The target was a phosphoglycerate mutase from Candidatus Falkowbacteria, possibly a single domain of it: MLNIYIVRHGQDEDNAKLILNGHRDKMLTALGRQQAKQLAQTLKKIKIDFAGFYVSPLKRAKETAAIIAQGLKLKPAKVLPNLIERDFGIMTGKPTSDIVILCAPRLIMTKEVNYFLNPYGAETFPQLLGRAKKVLAEIKRKHKSGNVLLVTHGDIGKMIFAAYYHLDWLPTIKMFYFKNSDALLLSSGLNPKQAYIAK

The starting binder had this sequence: DDDDDDDDDENEDYTREDAERLLRRLERLAREQGDPKLEYAADRIREALESLGDDNARAIVRIIRRLLREARRR

The two are predicted to dock like this:
């Protein structure tokens, strides 16, 4: 049985300022590093041996992975380029408050965030879901069984979840908000509603 | 440093006419530069200004002023 653990990085400087990070490459905040340490403790309590450990190329994910590696005494995570966050196009670096004005009506409003769909230059969710399927294919090719840990981002992480359970992108982005330092377990022994790992 | 430049703008009263005036500047600059990203943003703001009530003028002005500053650095 192959089990895939997906982690969203701890808070970065852009998250703290409510700036749309995308491919921006800011460091974790002090809170973000604390979140990563807490996440490492949560994963340690589960007593899992990880056969694979992979990370997005962005600093915020790499810092989170390094803290997890230290807490779990793992070798450094290997970078997978396709774990990089969704490209936000022209929204990159803009405040989250810009979304309604710059992206309406092509957005999905939820209680926690507004998801823009197709601003100039942005990766669409169908494109992101396609990239997530490539991530899963690579993981399944490298690992026939065991536990794999992926340190990645909000939008790509949700699309990996969607790809794993064969869900459409739209219902998936409405289903839950994938917070900083949240963790999901993707397993054939679990249905989608059971994926969230309690802190 | 960065906080001082932008934070005080939220204390100013802006009208729809202020937003319209600044938007025309942004539209001109976008055409002059031939920047499709800036043209796209200006078009979105134009639609927002026409469809949103006066209560959003402050937010629209803040966005336009930020875009104008970004465009000057190019």
């Amino acid at each position: 049985m192959l089990n895939i653990y997906i982690v969203r990085h701890g808070q970065d400087e852009d998250n703290a300022k409510l700036i749309l990070n995308g491919h921006r490459d800011k460091m974790l905040t002090a809170l973000g590093r604390q979140q990563a340490k807490q996440l490492a403790q949560t994963l340690k309590k589960i007593k899992i041996d990880f056969a694979g450990f992979y990370v997005s190329p962005l600093k915020r994910a790499k810092e989170t992975a390094a803290i997890i590696a230290q807490g779990l005494k793992l070798k450094p995570a290997k970078v997978l380029p396709n774990l990089i966050e969704r490209d936000f196009g022209i929204m990159t670096g803009k405040p989250t408050s810009d979304i309604v004005i710059l992206c309406a009506p092509r957005l999905i409003m939820t209680k926690e965030v507004n998801y823009f769909l197709n601003p100039y230059g942005a990766e669409t969710f169908p494109q992101l879901l396609g990239r997530a399927k490539k991530v899963l294919a690579e993981i399944k090719r490298k690992h026939k069984s065991g536990n794999v840990l992926l340190v990645t981002h909000g939008d790509i992480g949700k699309m990996i979840f969607a790809a794993y359970y064969h869900l459409d992108w739209l219902p998936t982005i409405k289903m839950f908000y994938f917070k900083n330092s949240d963790a999901l377990l993707l397993s054939s022994g679990l249905n989608p509603k059971q994926a969230y790992i309690a802190k | 440093d960065d906080d001082d430049d932008d934070d005080d703008d939220e204390n100013e009263d802006y009208t729809r006419e202020d937003a319209e005036r600044l938007l025309r500047r942004l539209e001109r600059l976008a055409r002059e530069q031939g920047d499709p990203k800036l043209e796209y943003a200006a078009d979105r703001i134009r639609e927002a200004l026409e469809s949103l009530g006066d209560d959003n003028a402050r937010a629209i002005v803040r966005i336009i002023r930020r875009l104008l500053r970004e465009a000057r650095r190019r």

The site consisted of a target helix bearing Asp98, Ile101 and Leu102, flanked by loops bearing Ile90, Lys94, Pro95, Ala104, Pro105, Arg106, Pro119 and Tyr120. The binder met this largely hydrophobic surface with its second and third helices. Below, residues numbered 90 and above belong to the target, and lower numbers to the binder. Every structure and binding outcome described here was computed, not measured.

Round 1 tried Ile63→Met in the third helix, where isoleucine lay against the target's Asp98 and Ile101. The variant was expected to be a weaker binder than the starting design. Methionine kept those contacts and also reached Leu102, but its flexible chain may have fitted less snugly than the branched isoleucine.

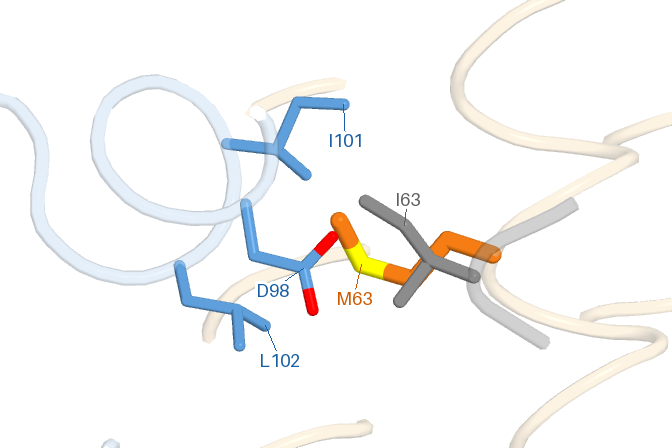
Ile63→Met beside Asp98, Ile101 and Leu102, with the old side chain gray, the new one orange and target residues blue. Throughout, dashed lines are the polar contacts of just the one model drawn; the discussion ignores those that don't recur across predictions.

In round 2, Ile45→Ser replaced a second-helix residue that rested on the target's Leu102. A much weaker binder was expected. Serine only grazed Leu102, and Ile60 lost its contact with Ile101. Arg44 gained a hydrogen bond to the Leu102 backbone, but this apparently could not make up for the lost hydrophobic packing.

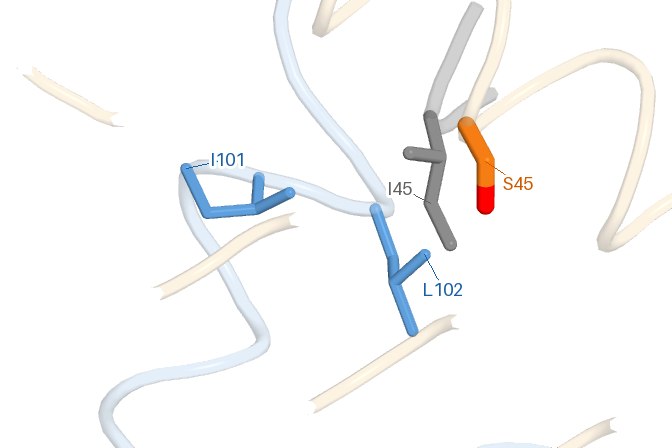
Ile45→Ser with the target's Ile101 and Leu102.

Round 3 made the replacement Arg44→Leu. This second-helix arginine packed against Leu102 and hydrogen-bonded to the Ala104 backbone, despite lying near the like-charged Arg106. The result was expected to be a far weaker binder, and it could not be placed reliably on the target. Arginine's long reach and polar tip probably mattered more than relieving any charge repulsion.

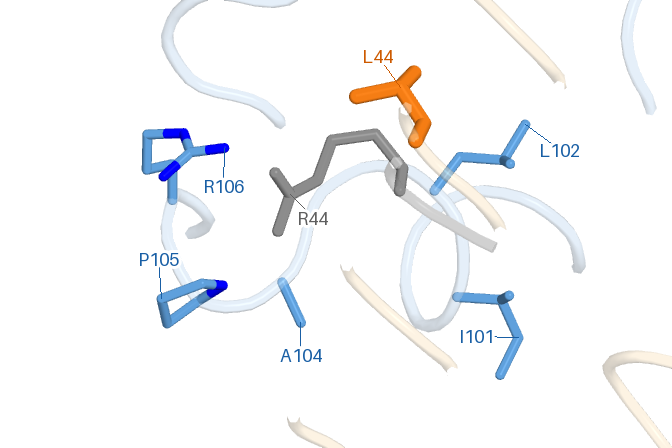
Arg44→Leu with the target's Ile101, Leu102, Ala104, Pro105 and Arg106.

Leu67→Val, in round 4, shortened a third-helix residue that only brushed the target's Lys94. This variant was expected to be a weaker binder. Valine made no consistent target contact. So marginal a loss hardly explained the result, though valine's poorer fit to helices may have contributed.

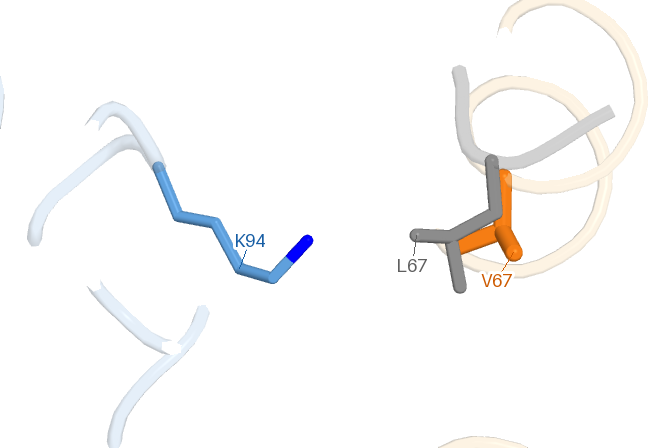
Leu67→Val near the target's Lys94.

Round 5 tested Tyr40→Gln in the second helix, where the ring lay against the target's Ile90, Pro119 and Tyr120. The expectation was a much weaker binder. No dependable binding arrangement emerged, suggesting that a flexible, polar side chain could not stand in for the ring on this nonpolar patch.

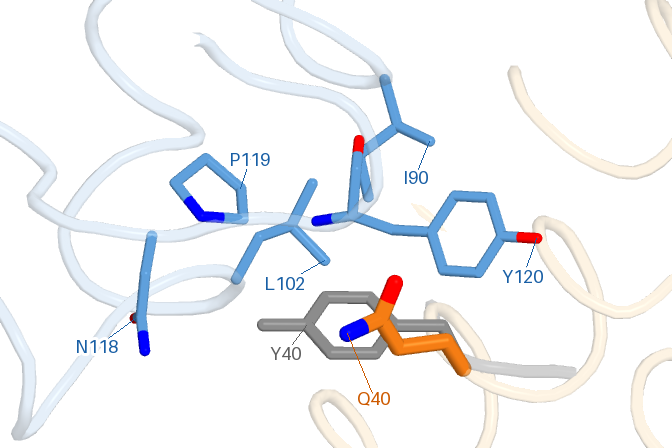
Tyr40→Gln, laid onto the earlier design's pose, with the target's Ile90, Leu102, Pro119 and Tyr120.

Round 6 exchanged the same ring, and its contacts with those loops, through Tyr40→Arg. This too was expected to be a far weaker binder, and its placement was again uncertain. Arginine had ample length, but its charge and flexibility presumably suited the patch poorly.

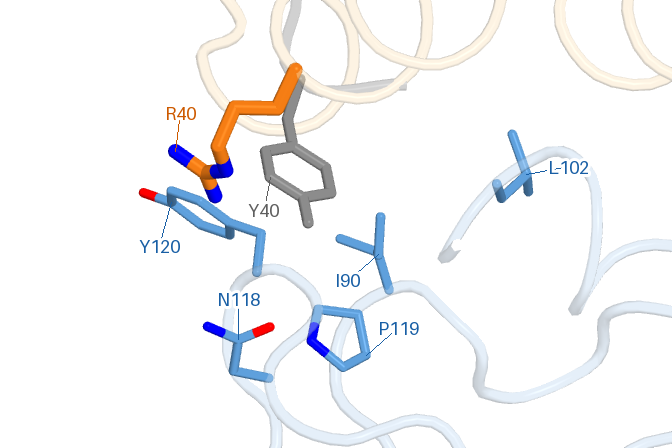
Tyr40→Arg, laid onto the earlier design's pose, with the target's Ile90, Leu102, Pro119 and Tyr120.

In round 7, Glu70→Gln neutralized a third-helix residue with no persistent target contact. Predicted binding was essentially unchanged, so the replacement was not kept. Glutamine also stayed clear of the target, and Pro36 lost its contact with Tyr120 at no evident cost.

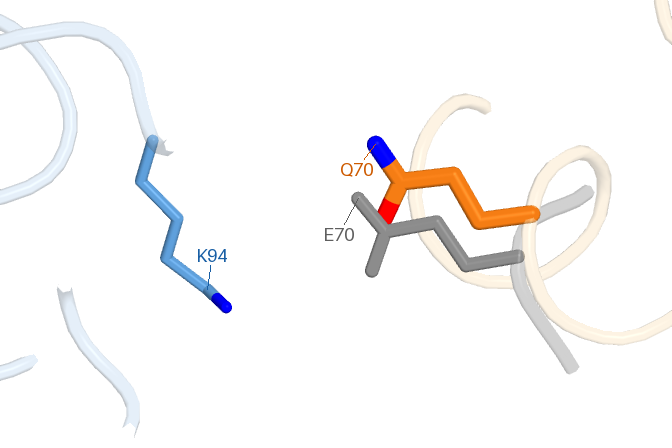
Glu70→Gln near the target's Lys94.

Round 8 introduced Leu52→Met in the second helix, where leucine just skimmed the target's Ile101. The variant was expected to be a comparable binder and was set aside. Methionine packed more fully against Ile101, but extra contact at this edge seemed to add little.

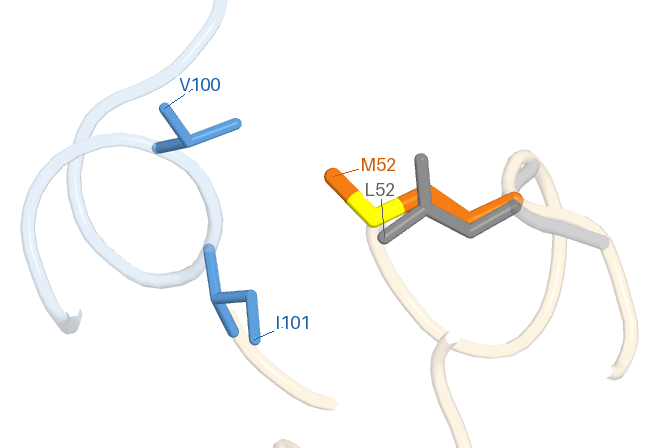
Leu52→Met with the target's Val100 and Ile101.

Round 9 tried Tyr40→Ile at the ring that covered Ile90, Pro119 and Tyr120. A much weaker binder was expected, with no trustworthy placement on the target. Hydrophobicity alone therefore seemed insufficient: along with the glutamine and arginine results, this pointed to a need for a broad aromatic surface.

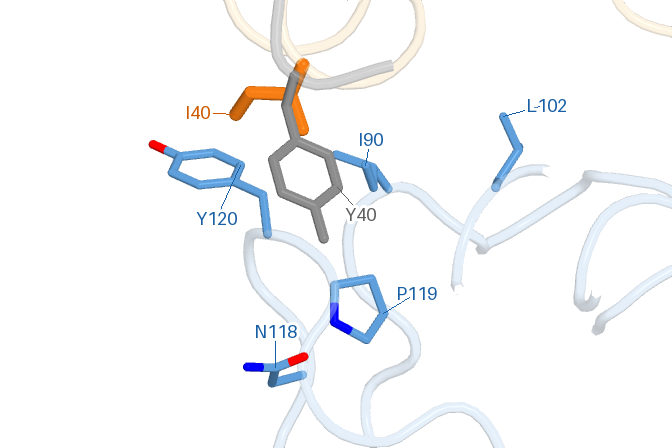
Tyr40→Ile with the target's Ile90, Leu102, Pro119 and Tyr120.

Lys37→Arg, in round 10, altered a second-helix residue lying along the target's Ile90 and Tyr120. The variant was expected to bind about as well and was not adopted. Arginine made the same contacts, probably because both side chains offer a long hydrocarbon stem.

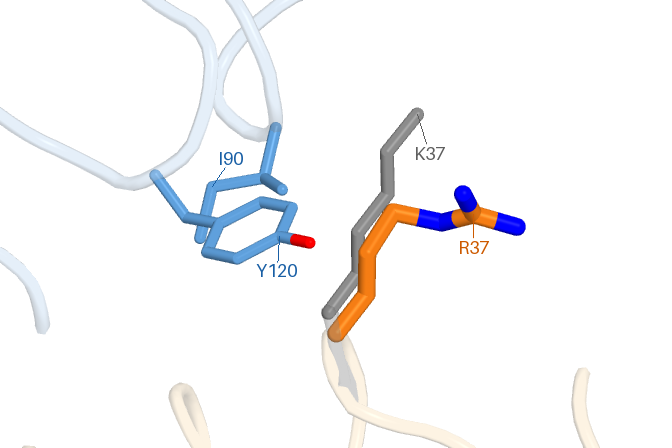
Lys37→Arg with the target's Ile90 and Tyr120.

Round 11 tested Tyr40→Trp, again at the ring touching Ile90, Pro119 and Tyr120. This was expected to be a stronger binder, and it became the working design. Tryptophan preserved those contacts and extended to Leu102, while Ala59 came to rest on Ile101. The larger ring probably helped by covering hydrophobic surface that the tyrosine and its small neighbor Ala41 had left open.

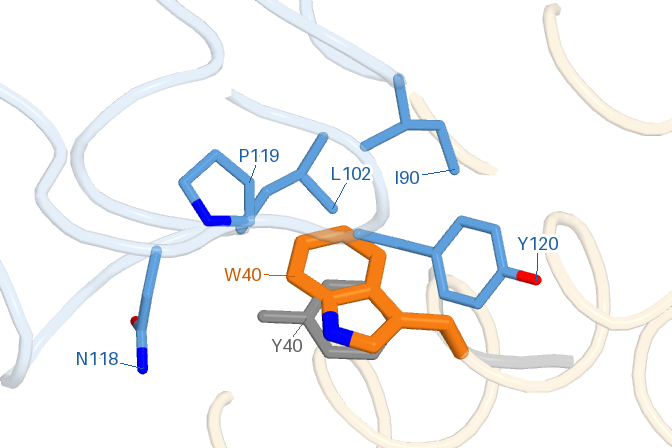
Tyr40→Trp with the target's Ile90, Leu102, Pro119 and Tyr120.

In round 12, Glu47→Arg reversed the charge of a second-helix residue in glancing contact with the target's Pro105 and Arg106. Expected binding stayed level with the working design, which was retained. Arginine made no lasting target contact and perhaps avoided repulsion by facing solvent. Arg44 gained a hydrogen bond to the Leu102 backbone.

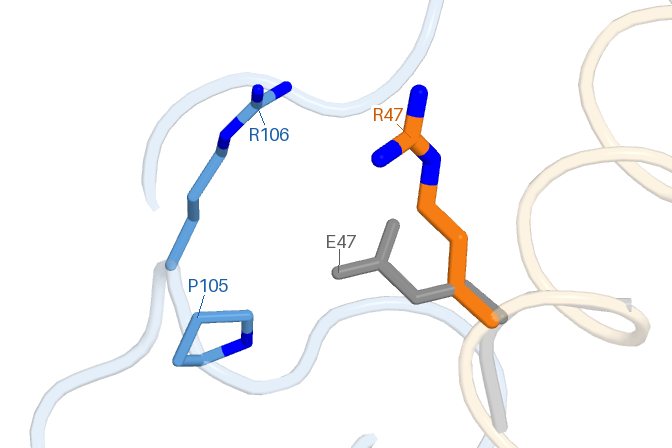
Glu47→Arg with the target's Pro105 and Arg106.

Round 13 made the replacement Ala41→Leu in the second helix, where alanine scarcely reached the target's Leu102. A stronger binder was expected, and the working design now carried both Trp40 and Leu41. Leucine packed against Ile90 and Leu102, likely filling a hydrophobic gap between them. The gain came even though Trp40 no longer touched Leu102 and Pro36 lost its contact with Tyr120.

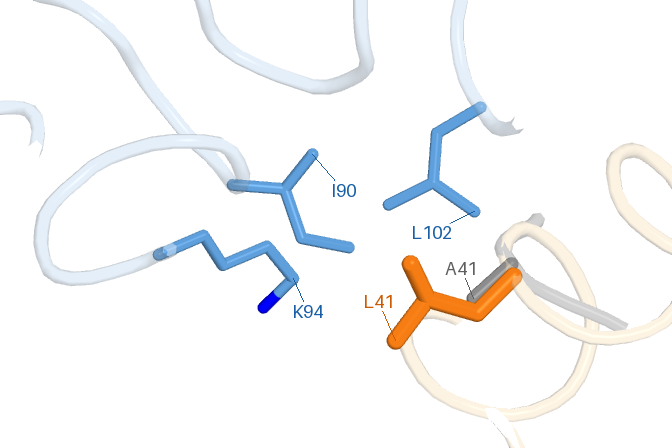
Ala41→Leu with the target's Ile90, Lys94 and Leu102.

Round 14 tried Ala59→Ser at a third-helix position resting on the target's Ile101. The variant was expected to be neither a stronger nor a weaker binder, and alanine stayed. Serine held the same contact, so a small hydroxyl appeared to be tolerated there.

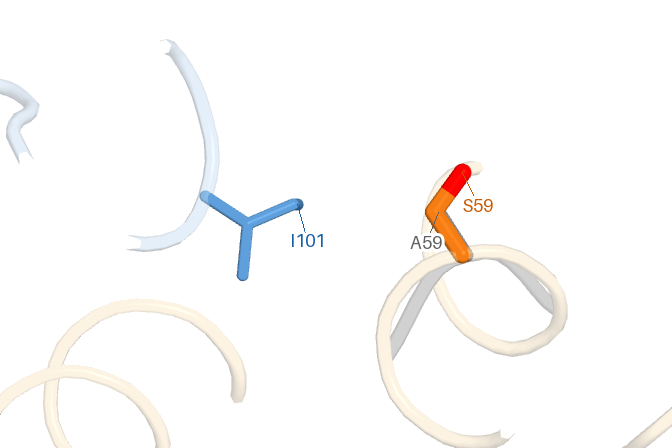
Ala59→Ser beside the target's Ile101.

Asn56→Phe, in round 15, changed a residue in the loop before the third helix that also touched Ile101. Predicted binding hardly differed, and the replacement was dropped. Phenylalanine likewise met Ile101, but surrounding binder residues may have left it little surface to bury.

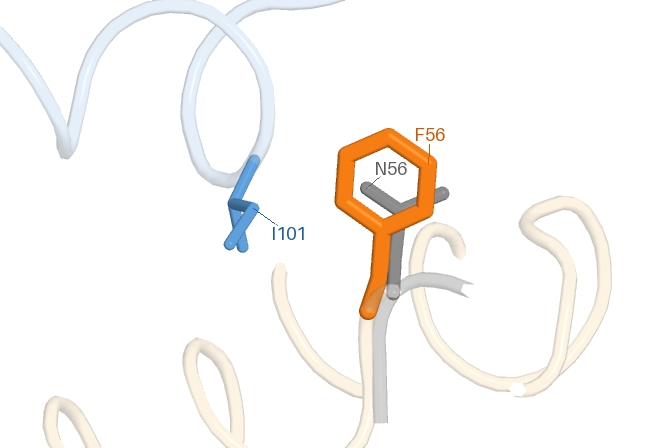
Asn56→Phe beside the target's Ile101.

Round 16 tested Asp5→Glu in the binder's acidic N-terminal tail, which made no regular target contact at this position. An equivalent binder was expected, so aspartate remained. Glutamate kept the charge and was similarly uninvolved in the interface.

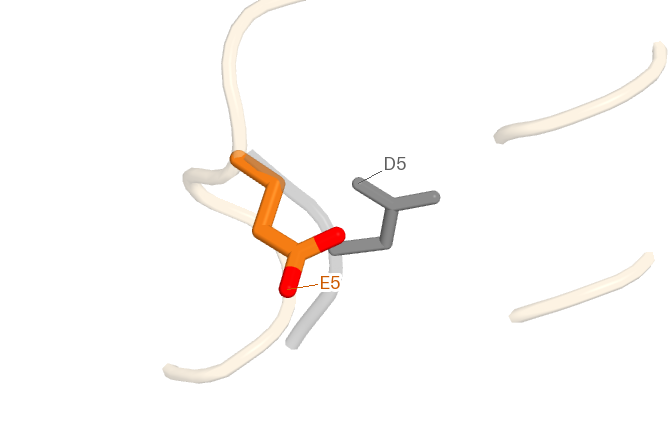
Asp5→Glu, with the old binder laid onto the new pose and no target residue close enough to draw.

In round 17, Trp40→Tyr restored the original ring where tryptophan now touched Ile90, Pro119 and Tyr120. The variant was expected to be about as strong a binder, and the working design kept tryptophan. Tyrosine made the same contacts and added a hydrogen bond to the Tyr120 backbone. Read with round 11, this suggested that tryptophan's advantage faded once Leu41 covered Leu102.

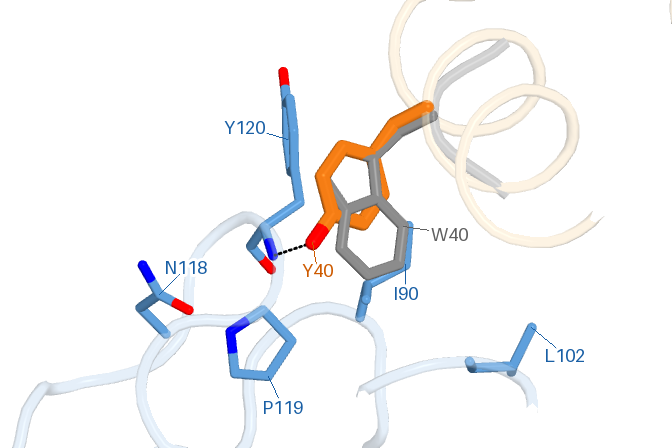
Trp40→Tyr with the target's Ile90, Leu102, Pro119 and Tyr120.

Round 18 tried Glu47→Gln, where the working design's glutamate now formed a salt bridge with the target's Arg106. Expected binding was again much the same, and glutamate was retained. Glutamine made no stable target contact, implying that this peripheral salt bridge contributed little.

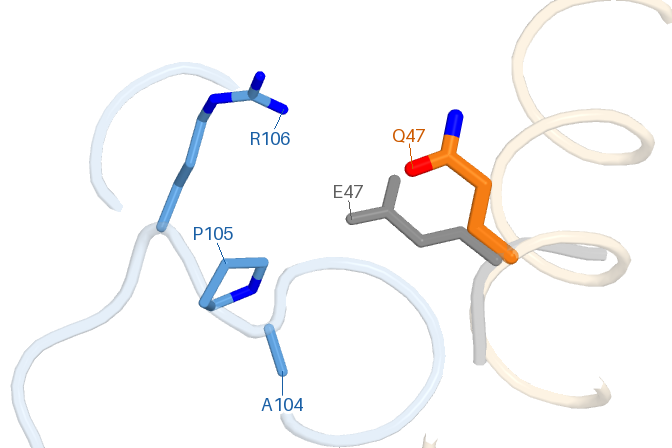
Glu47→Gln with the target's Ala104, Pro105 and Arg106.

The best design overall combined Tyr40→Trp and Ala41→Leu. It was expected to be a much stronger binder than the start, and its interface was modelled with confidence. Its sequence was: DDDDDDDDDENEDYTREDAERLLRRLERLAREQGDPKLEWLADRIREALESLGDDNARAIVRIIRRLLREARRR

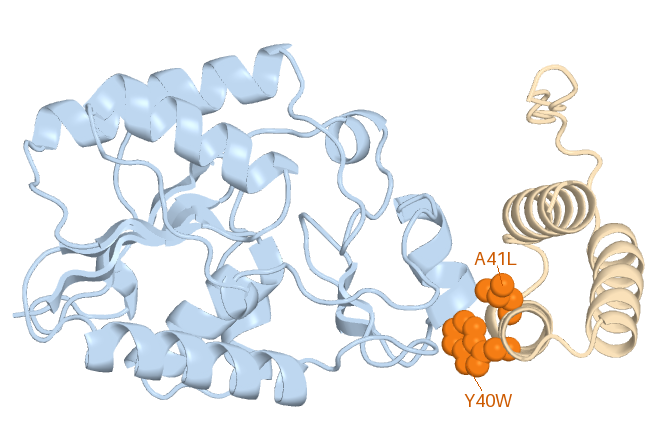
The final complex, with the target pale blue, the binder pale orange and the side chains that differ from the start as orange spheres.

The predictions favored a binder that covered the target's hydrophobic surface from Tyr120 through Ile90 and Leu102 to Ile101. Position 40 needed an aromatic ring against Ile90, Pro119 and Tyr120, with tryptophan and tyrosine comparable once Leu41 was present. Leucine at 41 bridged Ile90 and Leu102, and isoleucine suited both position 45, against Leu102, and position 63, against Asp98 and Ile101. Arginine was preferred at 44 despite the nearby Arg106. Arg66 paired with Asp98, although its importance went untested.

The replacements to avoid, on these predictions, were above all a nonaromatic residue at 40, leucine at 44 and serine at 45, followed by methionine at 63 and valine at 67. Positions 5, 37, 47, 52, 56, 59 and 70 tolerated the replacements tried without gaining from them, so a well-fitted hydrophobic center appeared to count for more than added contacts or charge pairs at the rim.